An antibody Fv against an archaeal PadR-like transcriptional regulator

Target sequence: MSQLPRELKKGLIELSILGILSRGRKYGLEIIKELDSLSNGFLKIKEGTLYPALHRMEARGLIESEWEIVESGIPRKYYKLTDEGIKKYEEGKKIWKVMVESMNNILGENDE

Starting Fv: VH: QVQLVESGGGLVKPGGSLRLSCAASGFTFSDEYMSWVRQAPGKGLEWVGRIKTKAKGYTTDYAAPVKGRFTFSRDDSKNTLYLQMSSLKTEDTALYYCTTLIVSKTGGFTFEIYWGQGTLVTVSS VL: DIQMTQSPSSLSASVGDRVTITCRASQSIDEGLNWYQQKPGKAPKFLIYATDNLGGGVPSRFRGSGSGTDFTLTISSLQPEDFATYYCQQLFDVSFTFGQGTKVEIK

Backbone model:
Amino acid sequence: MSQLPRELKKGLIELSILGILSRGRKYGLEIIKELDSLSNGFLKIKEGTLYPALHRMEARGLIESEWEIVESGIPRKYYKLTDEGIKKYEEGKKIWKVMVESMNNILGENDE
Amino acid sequence: QVQLVESGGGLVKPGGSLRLSCAASGFTFSDEYMSWVRQAPGKGLEWVGRIKTKAKGYTTDYAAPVKGRFTFSRDDSKNTLYLQMSSLKTEDTALYYCTTLIVSKTGGFTFEIYWGQGTLVTVSS
Amino acid sequence: DIQMTQSPSSLSASVGDRVTITCRASQSIDEGLNWYQQKPGKAPKFLIYATDNLGGGVPSRFRGSGSGTDFTLTISSLQPEDFATYYCQQLFDVSFTFGQGTKVEIK
Repeated sequence: MSQLPRELKKGLIELSILGILSRGRKYGLEIIKELDSLSNGFLKIKEGTLYPALHRMEARGLIESEWEIVESGIPRKYYKLTDEGIKKYEEGKKIWKVMVESMNNILGENDE
Repeated sequence: QVQLVESGGGLVKPGGSLRLSCAASGFTFSDEYMSWVRQAPGKGLEWVGRIKTKAKGYTTDYAAPVKGRFTFSRDDSKNTLYLQMSSLKTEDTALYYCTTLIVSKTGGFTFEIYWGQGTLVTVSS
Repeated sequence: DIQMTQSPSSLSASVGDRVTITCRASQSIDEGLNWYQQKPGKAPKFLIYATDNLGGGVPSRFRGSGSGTDFTLTISSLQPEDFATYYCQQLFDVSFTFGQGTKVEIK
């Protein structure tokens, strides 16, 4: 986790954010909590890592943000996938599936 | 133009009661949550609480130091927010502001927070 | 409650100076932080909402930044009308707590 190459860590975080947002819009702290929960701590990240990734993805047109005043009266910034973000997510899932299968074959991890 | 005008402040002894009013204009009062914020002389800002709309049952939230002693209410027909204070303490001495958050959709999503001028409450023996 | 701590408590500066004020939250507040300006005898004035969005009519020399727990307000070139006390406020939970304020004074 902390020893992952910088390039690999960045790609994992982006695809993970796309996956979380594919299930519905989220605000930043929700994304952090779901990354931690769904990965059992493997992808536990801080705001200092999350928000630069979100801002880069927004600048690339993969996600967009919107403000909402929730029922409690608190303004919250939600992120959601754009159409391009959905396309990127579906592409990323396909690549991930091939990657996992290929690496399992190479590493001899194909238990039947 | 959004305007908020507080009134009803004054001098009261510890243990006393006082009722503050906030007259609102320039927006649809019944659609907006309303809040009170106070500022002790020479001190910083302190959130006091918030009352919701009729659609949300006029439910309220209060800061811990005032819970059980302060009661918010509103009269949507008069565009007026009220703060009933009881069991007043010297530490309640402050300038009391009413505030509201209003969403503007001009040029995209934005919001503004409006403040009145405040009304001074002095709790002293 | 979420505690908001501003730094410094006061500072002295000259017209034209770059001024930076920080605000730290006791826990993550996402991007939910507002900034206010208050001059003596006046009600607070809304400056910045949600970390970095300027309020209507606020000069572009004001800039907000940050996320999570650490936030800054920057005035790029201080003007005479900017000598005031500045407050941050979290809008992440219902306690809506303010920082203690930072007084910007003429040197």

The site on this PadR-like regulator spans a strand-loop-strand hairpin, from Trp67 to Lys77, and a neighboring, mostly helical patch that includes Leu29, Glu47 and Tyr51. The heavy chain starts out on the hairpin, while the light chain bridges both regions. Numbering runs sequentially along each chain, not by an antibody scheme. All structures and binding effects here are computed, and none has been measured. Each variant is compared with the parent, the best design up to that point.

Light-chain Glu31→Asp, in CDR-L1, is predicted to be harmful. The glutamate lies against target Tyr51, forms a salt bridge with Lys77 and hydrogen-bonds to Tyr79. Aspartate keeps the charge but may be too short to reach these partners; the variant has no reliable docked structure to confirm this.

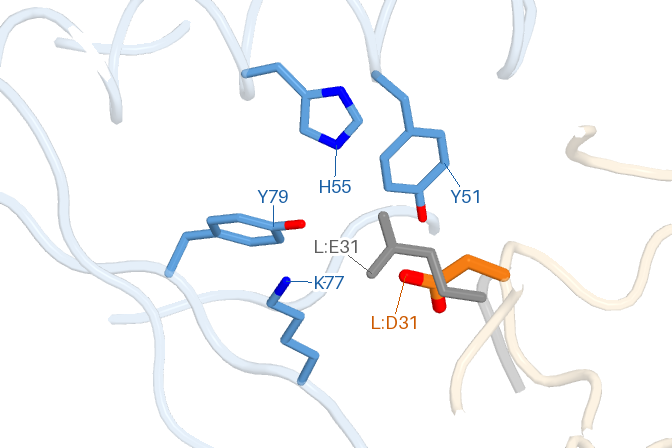
Light-chain Glu31→Asp near target Tyr51, Lys77 and Tyr79, with the old side chain gray, the new one orange and target residues blue. These views use one predicted model apiece and draw its polar contacts as dashes; a bond that most other predictions lack is treated as absent in the text.

Heavy-chain Tyr33→Arg, in CDR-H1, is also predicted to be harmful. The tyrosine hydrogen-bonds to the backbone of target Glu71 and covers Ser72 and Gly73 at the hairpin tip. With arginine the binding mode becomes uncertain, perhaps because a flexible chain replaces a flat ring poorly.

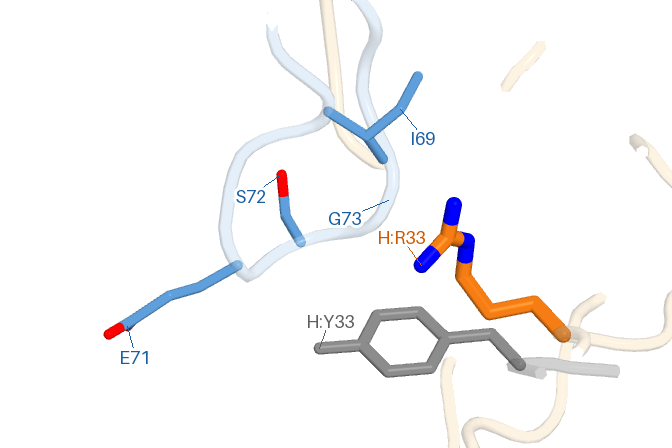
Heavy-chain Tyr33→Arg beside target Glu71, Ser72 and Gly73.

Heavy-chain Leu101→Val / light-chain Ser28→Tyr / light-chain Asp93→Tyr is predicted to be very harmful. In the parent, the leucine touches target Ile69 and Pro75, the serine hydrogen-bonds to Glu47, and the aspartate only grazes Ile74. The variant cannot be placed with confidence, and the blame cannot be divided among the three.

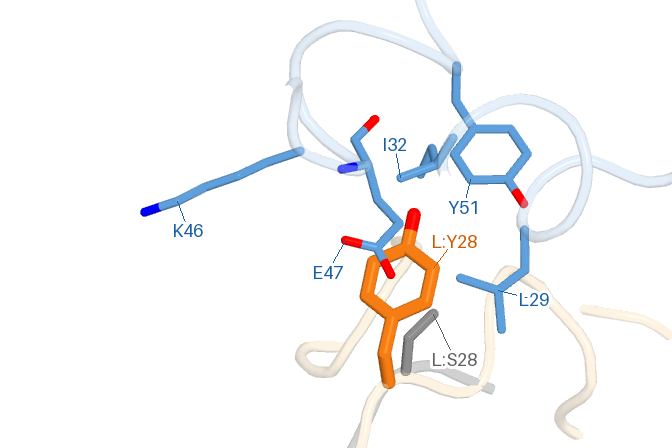
Light-chain Ser28→Tyr, overlaid on the parent's pose, near target Leu29, Glu47 and Tyr51.

For heavy-chain Phe111→Tyr / light-chain Leu91→Tyr, the prediction is strongly helpful. Both CDR3 positions keep their contact with target Pro75, and light-chain Tyr91 extends to Ile74. Light-chain Ser28 and Phe92 also gain packing against target Leu29 and Arg76, respectively. Aromatic rings stack well on proline, so fuller coverage of this hydrophobic stretch is a plausible reason, though neither substitution is tested alone. The pair enters the parent.

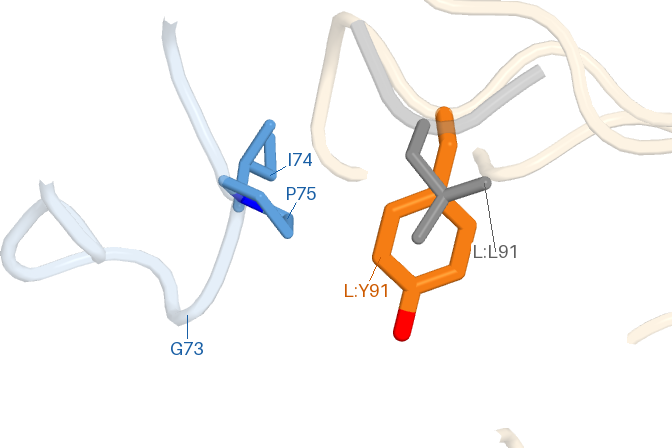
Light-chain Leu91→Tyr with target Gly73, Ile74 and Pro75.

Light-chain Asp30→Ser / Glu31→Lys / Phe92→Trp is predicted to be severely harmful. Asp30 normally hydrogen-bonds to target Tyr51 and rests on Gly28 and Leu29. Glu31 also touches that tyrosine, while Phe92 meets target Tyr27, Leu29 and Arg76, with a backbone hydrogen bond to the arginine. No dependable complex emerges. A lost hydrogen bond, a positive charge near target Lys77 and a bulkier ring are all possible causes.

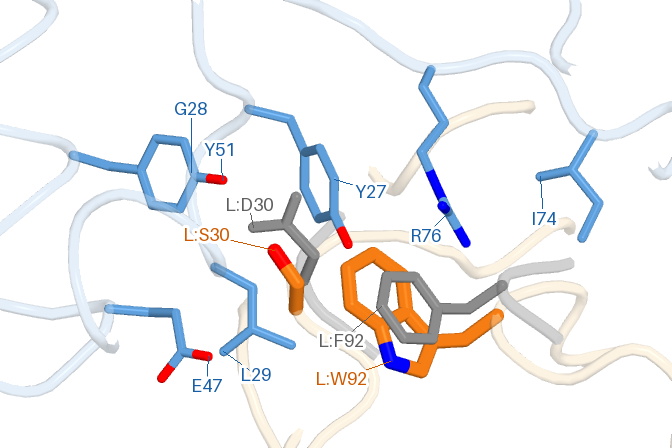
Light-chain Asp30→Ser and Phe92→Trp, overlaid on the parent's pose, among target Tyr27, Leu29, Tyr51 and Arg76.

Light-chain Glu31→Ile is predicted to be helpful. In this parent the glutamate has already lost its polar links and simply leans on target Tyr51. Isoleucine keeps that contact and adds packing against Lys77. The position therefore seems to reward nonpolar surface, which would also fit the result with the short, polar aspartate. Ile31 is carried forward.

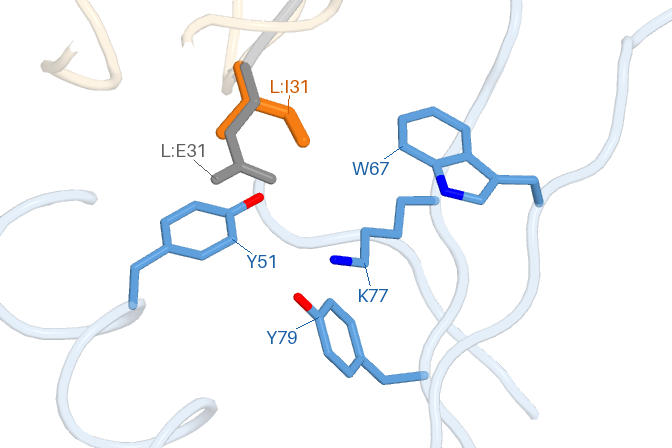
Light-chain Glu31→Ile near target Tyr51 and Lys77.

Heavy-chain Tyr33→Ser is predicted to be very harmful. Serine makes no lasting contact, giving up both the hydrogen bond to the target's Glu71 backbone and the packing over Glu71 to Gly73. Heavy-chain Lys52 picks up target Ser72, but heavy-chain Lys56 loses Glu71. A hydroxyl is apparently of little use without the ring that carries it to the target.

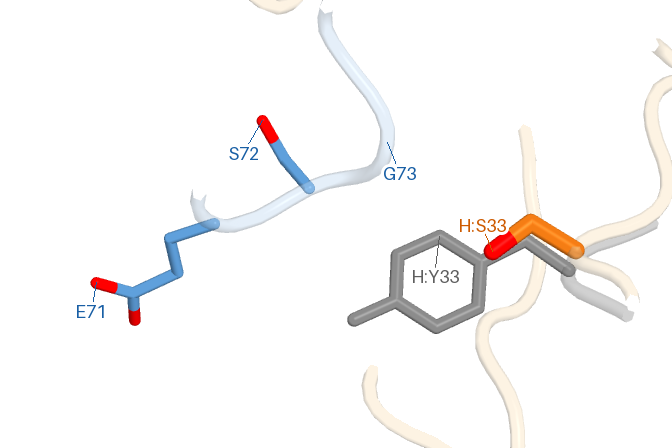
Heavy-chain Tyr33→Ser at target Glu71, Ser72 and Gly73.

Heavy-chain Val103→Trp / heavy-chain Lys105→Tyr / light-chain Gly32→Glu is predicted to be harmless, with no clear gain. In CDR-H3, tryptophan takes over valine's contact with target Ile69, and the previously idle position 105 now touches Trp67 and hydrogen-bonds to the Ile69 backbone. The glutamate adds a salt bridge to target Arg76. Neighbors gain some packing, but heavy-chain Leu101 leaves target Pro75, and light-chain Phe92 loses Tyr27 and its backbone bond to Arg76. Gains and losses may cancel, and the parent stays.

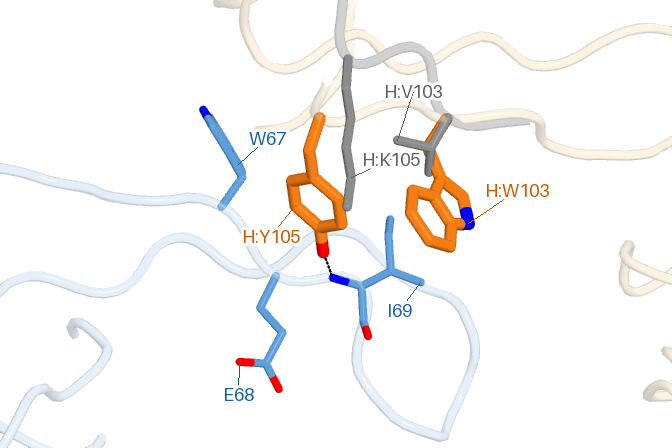
Heavy-chain Val103→Trp and Lys105→Tyr, with the parent overlaid on the new pose, along target Trp67 to Ile69.

With heavy-chain Glu32→Gln / heavy-chain Lys105→Tyr / light-chain Gly32→Glu, the predicted effect is harmful. Heavy-chain position 32 stays clear of the target either way. The salt bridge to target Arg76 forms again, and heavy-chain Leu101 and light-chain Phe92 suffer the same losses, but Tyr105 now only brushes target Ile69. That weaker fit may matter; the bridge does not guarantee a gain.

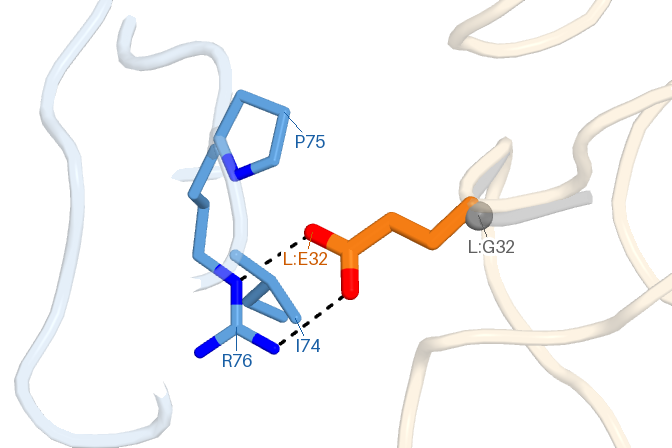
Light-chain Gly32→Glu near target Ile74, Pro75 and Arg76.

Light-chain Ile31→Tyr / Val94→Asn is predicted to be highly harmful. The isoleucine fits against target Tyr51 and Lys77, whereas the valine scarcely reaches Ser72 and Ile74. Tyrosine may be too large for its site, but the docking is uncertain and the asparagine cannot be excluded as a cause.

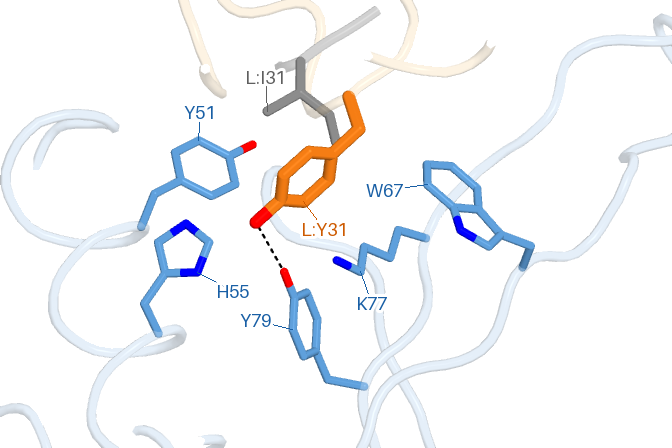
Light-chain Ile31→Tyr among target Tyr51, Trp67, Lys77 and Tyr79.

Heavy-chain Leu101→Ser / heavy-chain Val103→Trp / light-chain Gly32→Glu is predicted to be helpful. Serine gives up leucine's contact with target Pro75 and just skims Gly73, while heavy-chain Phe109 gains the proline. Trp103 sits on target Ile69, and light-chain Glu32 pairs with Arg76, although light-chain Phe92 lets go of that arginine and Tyr27. Heavy-chain Lys56 gains a salt bridge to target Glu71, and heavy-chain Lys105 bonds to the Trp67 backbone. Leu101 loses the proline in both earlier variants with light-chain Glu32, so a smaller residue may cost little in this arrangement. All three pass into the parent, with individual credit unresolved.

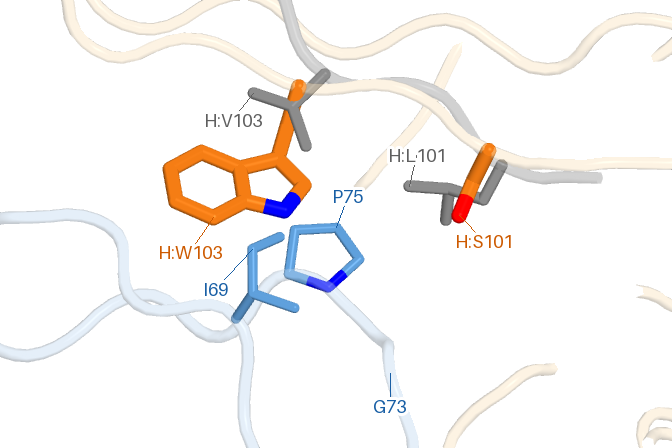
Heavy-chain Leu101→Ser and Val103→Trp with target Ile69, Gly73 and Pro75.

Heavy-chain Tyr33→Trp / Phe109→Leu is predicted to be harmful. Tryptophan touches target Glu71 and Gly73 but lacks tyrosine's backbone hydrogen bond. Leucine reaches only target Trp67, where phenylalanine also spans Ile69 and Pro75. Heavy-chain Arg50 takes over Glu71 from heavy-chain Lys56, but heavy-chain Asp61 comes close to the same negative charge. Either substitution could account for the decline.

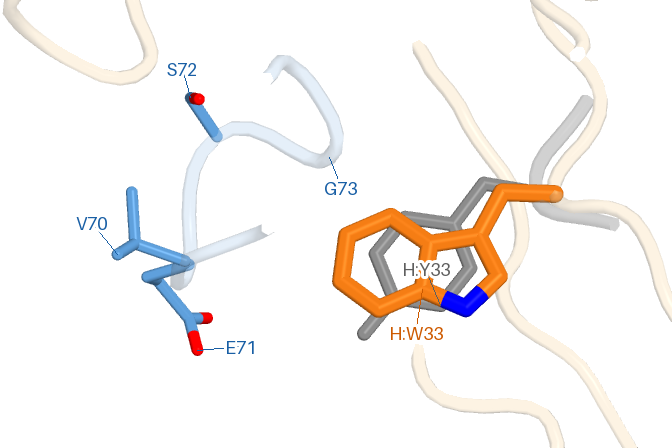
Heavy-chain Tyr33→Trp beside target Glu71, Ser72 and Gly73.

For heavy-chain Tyr33→Arg / light-chain Glu32→Asp / light-chain Phe92→Ile, the prediction is very harmful. Arginine retains the bond to the target's Glu71 backbone, and aspartate retains the bridge to Arg76. Packing is what thins out: heavy-chain position 33 loses target Ser72, Ile92 hardly reaches Leu29, and light-chain Ile31 slips off Lys77. This suggests that polar links cannot make up for a looser fit.

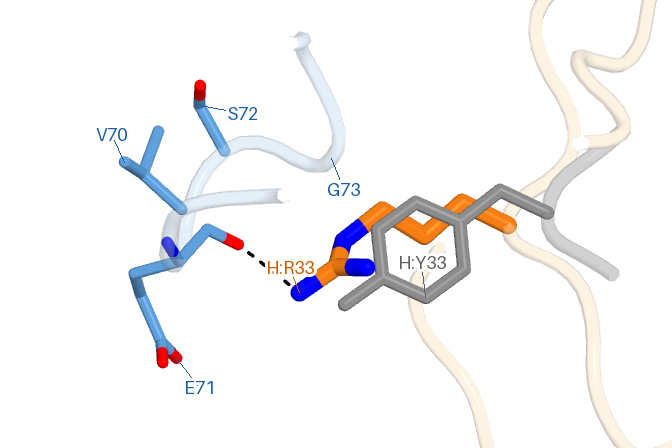
Heavy-chain Tyr33→Arg along target Val70 to Gly73.

Heavy-chain Phe109→Arg is predicted to be harmful. The ring's contacts with target Trp67, Ile69 and Pro75 shrink to a glancing touch on Trp67. Heavy-chain Trp103 partly fills in, but heavy-chain Tyr111 loses Ile69 and heavy-chain Lys105 loses its hydrogen bond. As with leucine, the likely problem is poorer coverage of a broad hydrophobic face.

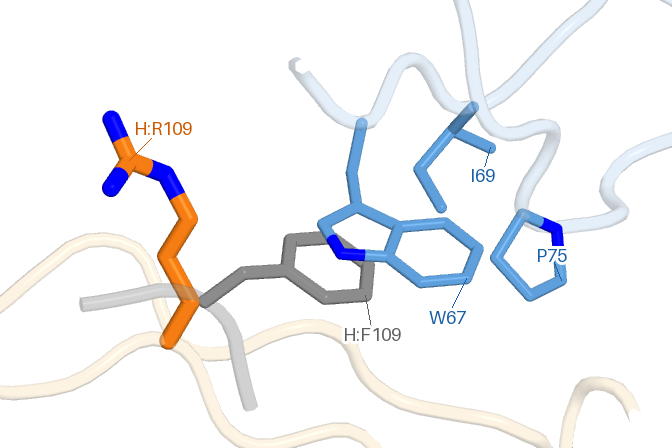
Heavy-chain Phe109→Arg facing target Trp67, Ile69 and Pro75.

Heavy-chain Tyr33→His / light-chain Asp30→Tyr / light-chain Glu32→Tyr is predicted to be severely harmful. It alters the parent's contacts with the hairpin tip, target Tyr51 and target Arg76 all at once. No trustworthy structure results, so crowding by the two tyrosines and loss of the salt bridge remain conjectures.

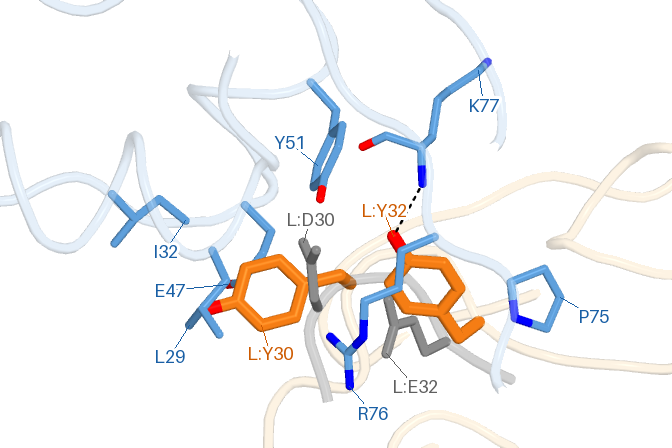
Light-chain Asp30→Tyr and Glu32→Tyr near target Leu29, Glu47, Tyr51 and Arg76.

The reversion heavy-chain Trp103→Val is predicted to be harmless, leaving the design about level. Valine still contacts target Ile69, though heavy-chain Lys105 loses its bond to the Trp67 backbone. Neither the large ring nor that bond appears essential, which points to the other two substitutions for the earlier gain. The parent keeps tryptophan.

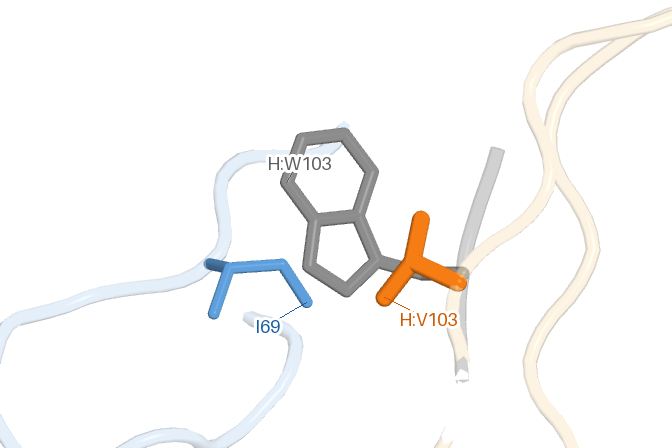
Heavy-chain Trp103→Val against target Ile69.

Light-chain Asp30→Ser / Glu32→Lys is predicted to be very harmful. Asp30 hydrogen-bonds to target Tyr51 and nestles against Gly28 and Leu29, despite the like charge of nearby Glu47. Lysine would replace the salt bridge to target Arg76 with repulsion. That is a plausible cause, but the variant has no settled binding mode and the serine may contribute too.

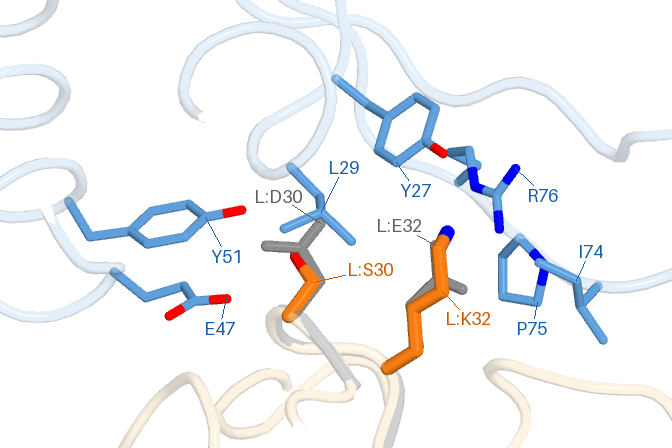
Light-chain Asp30→Ser and Glu32→Lys, overlaid on the parent's pose, near target Glu47, Tyr51 and Arg76.

The best design carries heavy-chain Leu101→Ser / Val103→Trp / Phe111→Tyr and light-chain Glu31→Ile / Gly32→Glu / Leu91→Tyr. It is predicted to be far better than the starting Fv, and its interface is modelled with confidence.

Final Fv: VH: QVQLVESGGGLVKPGGSLRLSCAASGFTFSDEYMSWVRQAPGKGLEWVGRIKTKAKGYTTDYAAPVKGRFTFSRDDSKNTLYLQMSSLKTEDTALYYCTTSIWSKTGGFTYEIYWGQGTLVTVSS VL: DIQMTQSPSSLSASVGDRVTITCRASQSIDIELNWYQQKPGKAPKFLIYATDNLGGGVPSRFRGSGSGTDFTLTISSLQPEDFATYYCQQYFDVSFTFGQGTKVEIK

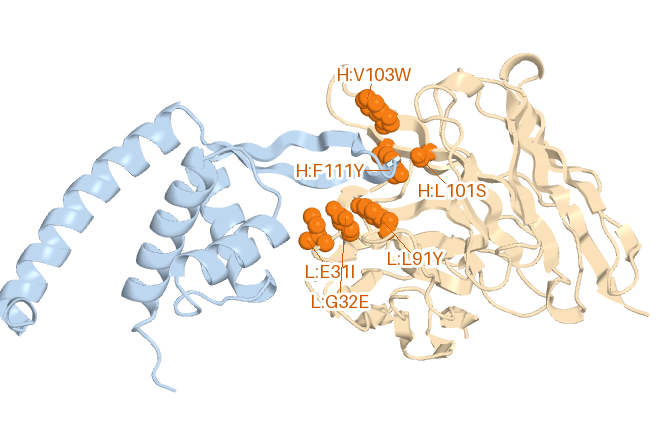
The final complex, with the target pale blue, the Fv pale orange and side chains that differ from the start as orange spheres.

The predictions favor aromatic coverage of the target's hairpin. Heavy-chain Phe109 and Tyr111 and light-chain Tyr91 cover the face formed by target Trp67, Ile69, Ile74 and Pro75, while heavy-chain position 103 accepts either valine or tryptophan. At the tip, heavy-chain Tyr33 supplies both a ring and a hydrogen bond to the target backbone, and heavy-chain Lys52 and Lys56 complement target Glu71. Light-chain position 31 does best with a compact hydrophobic residue against target Tyr51 and Lys77.

On evidence from combined substitutions only, the predictions also favor light-chain Asp30 at target Tyr51, light-chain Glu32 opposite target Arg76, and light-chain Phe92 on target Leu29. They argue against replacing heavy-chain Tyr33 or Phe109 and, less firmly, against lysines or large rings at light-chain positions 30 to 32.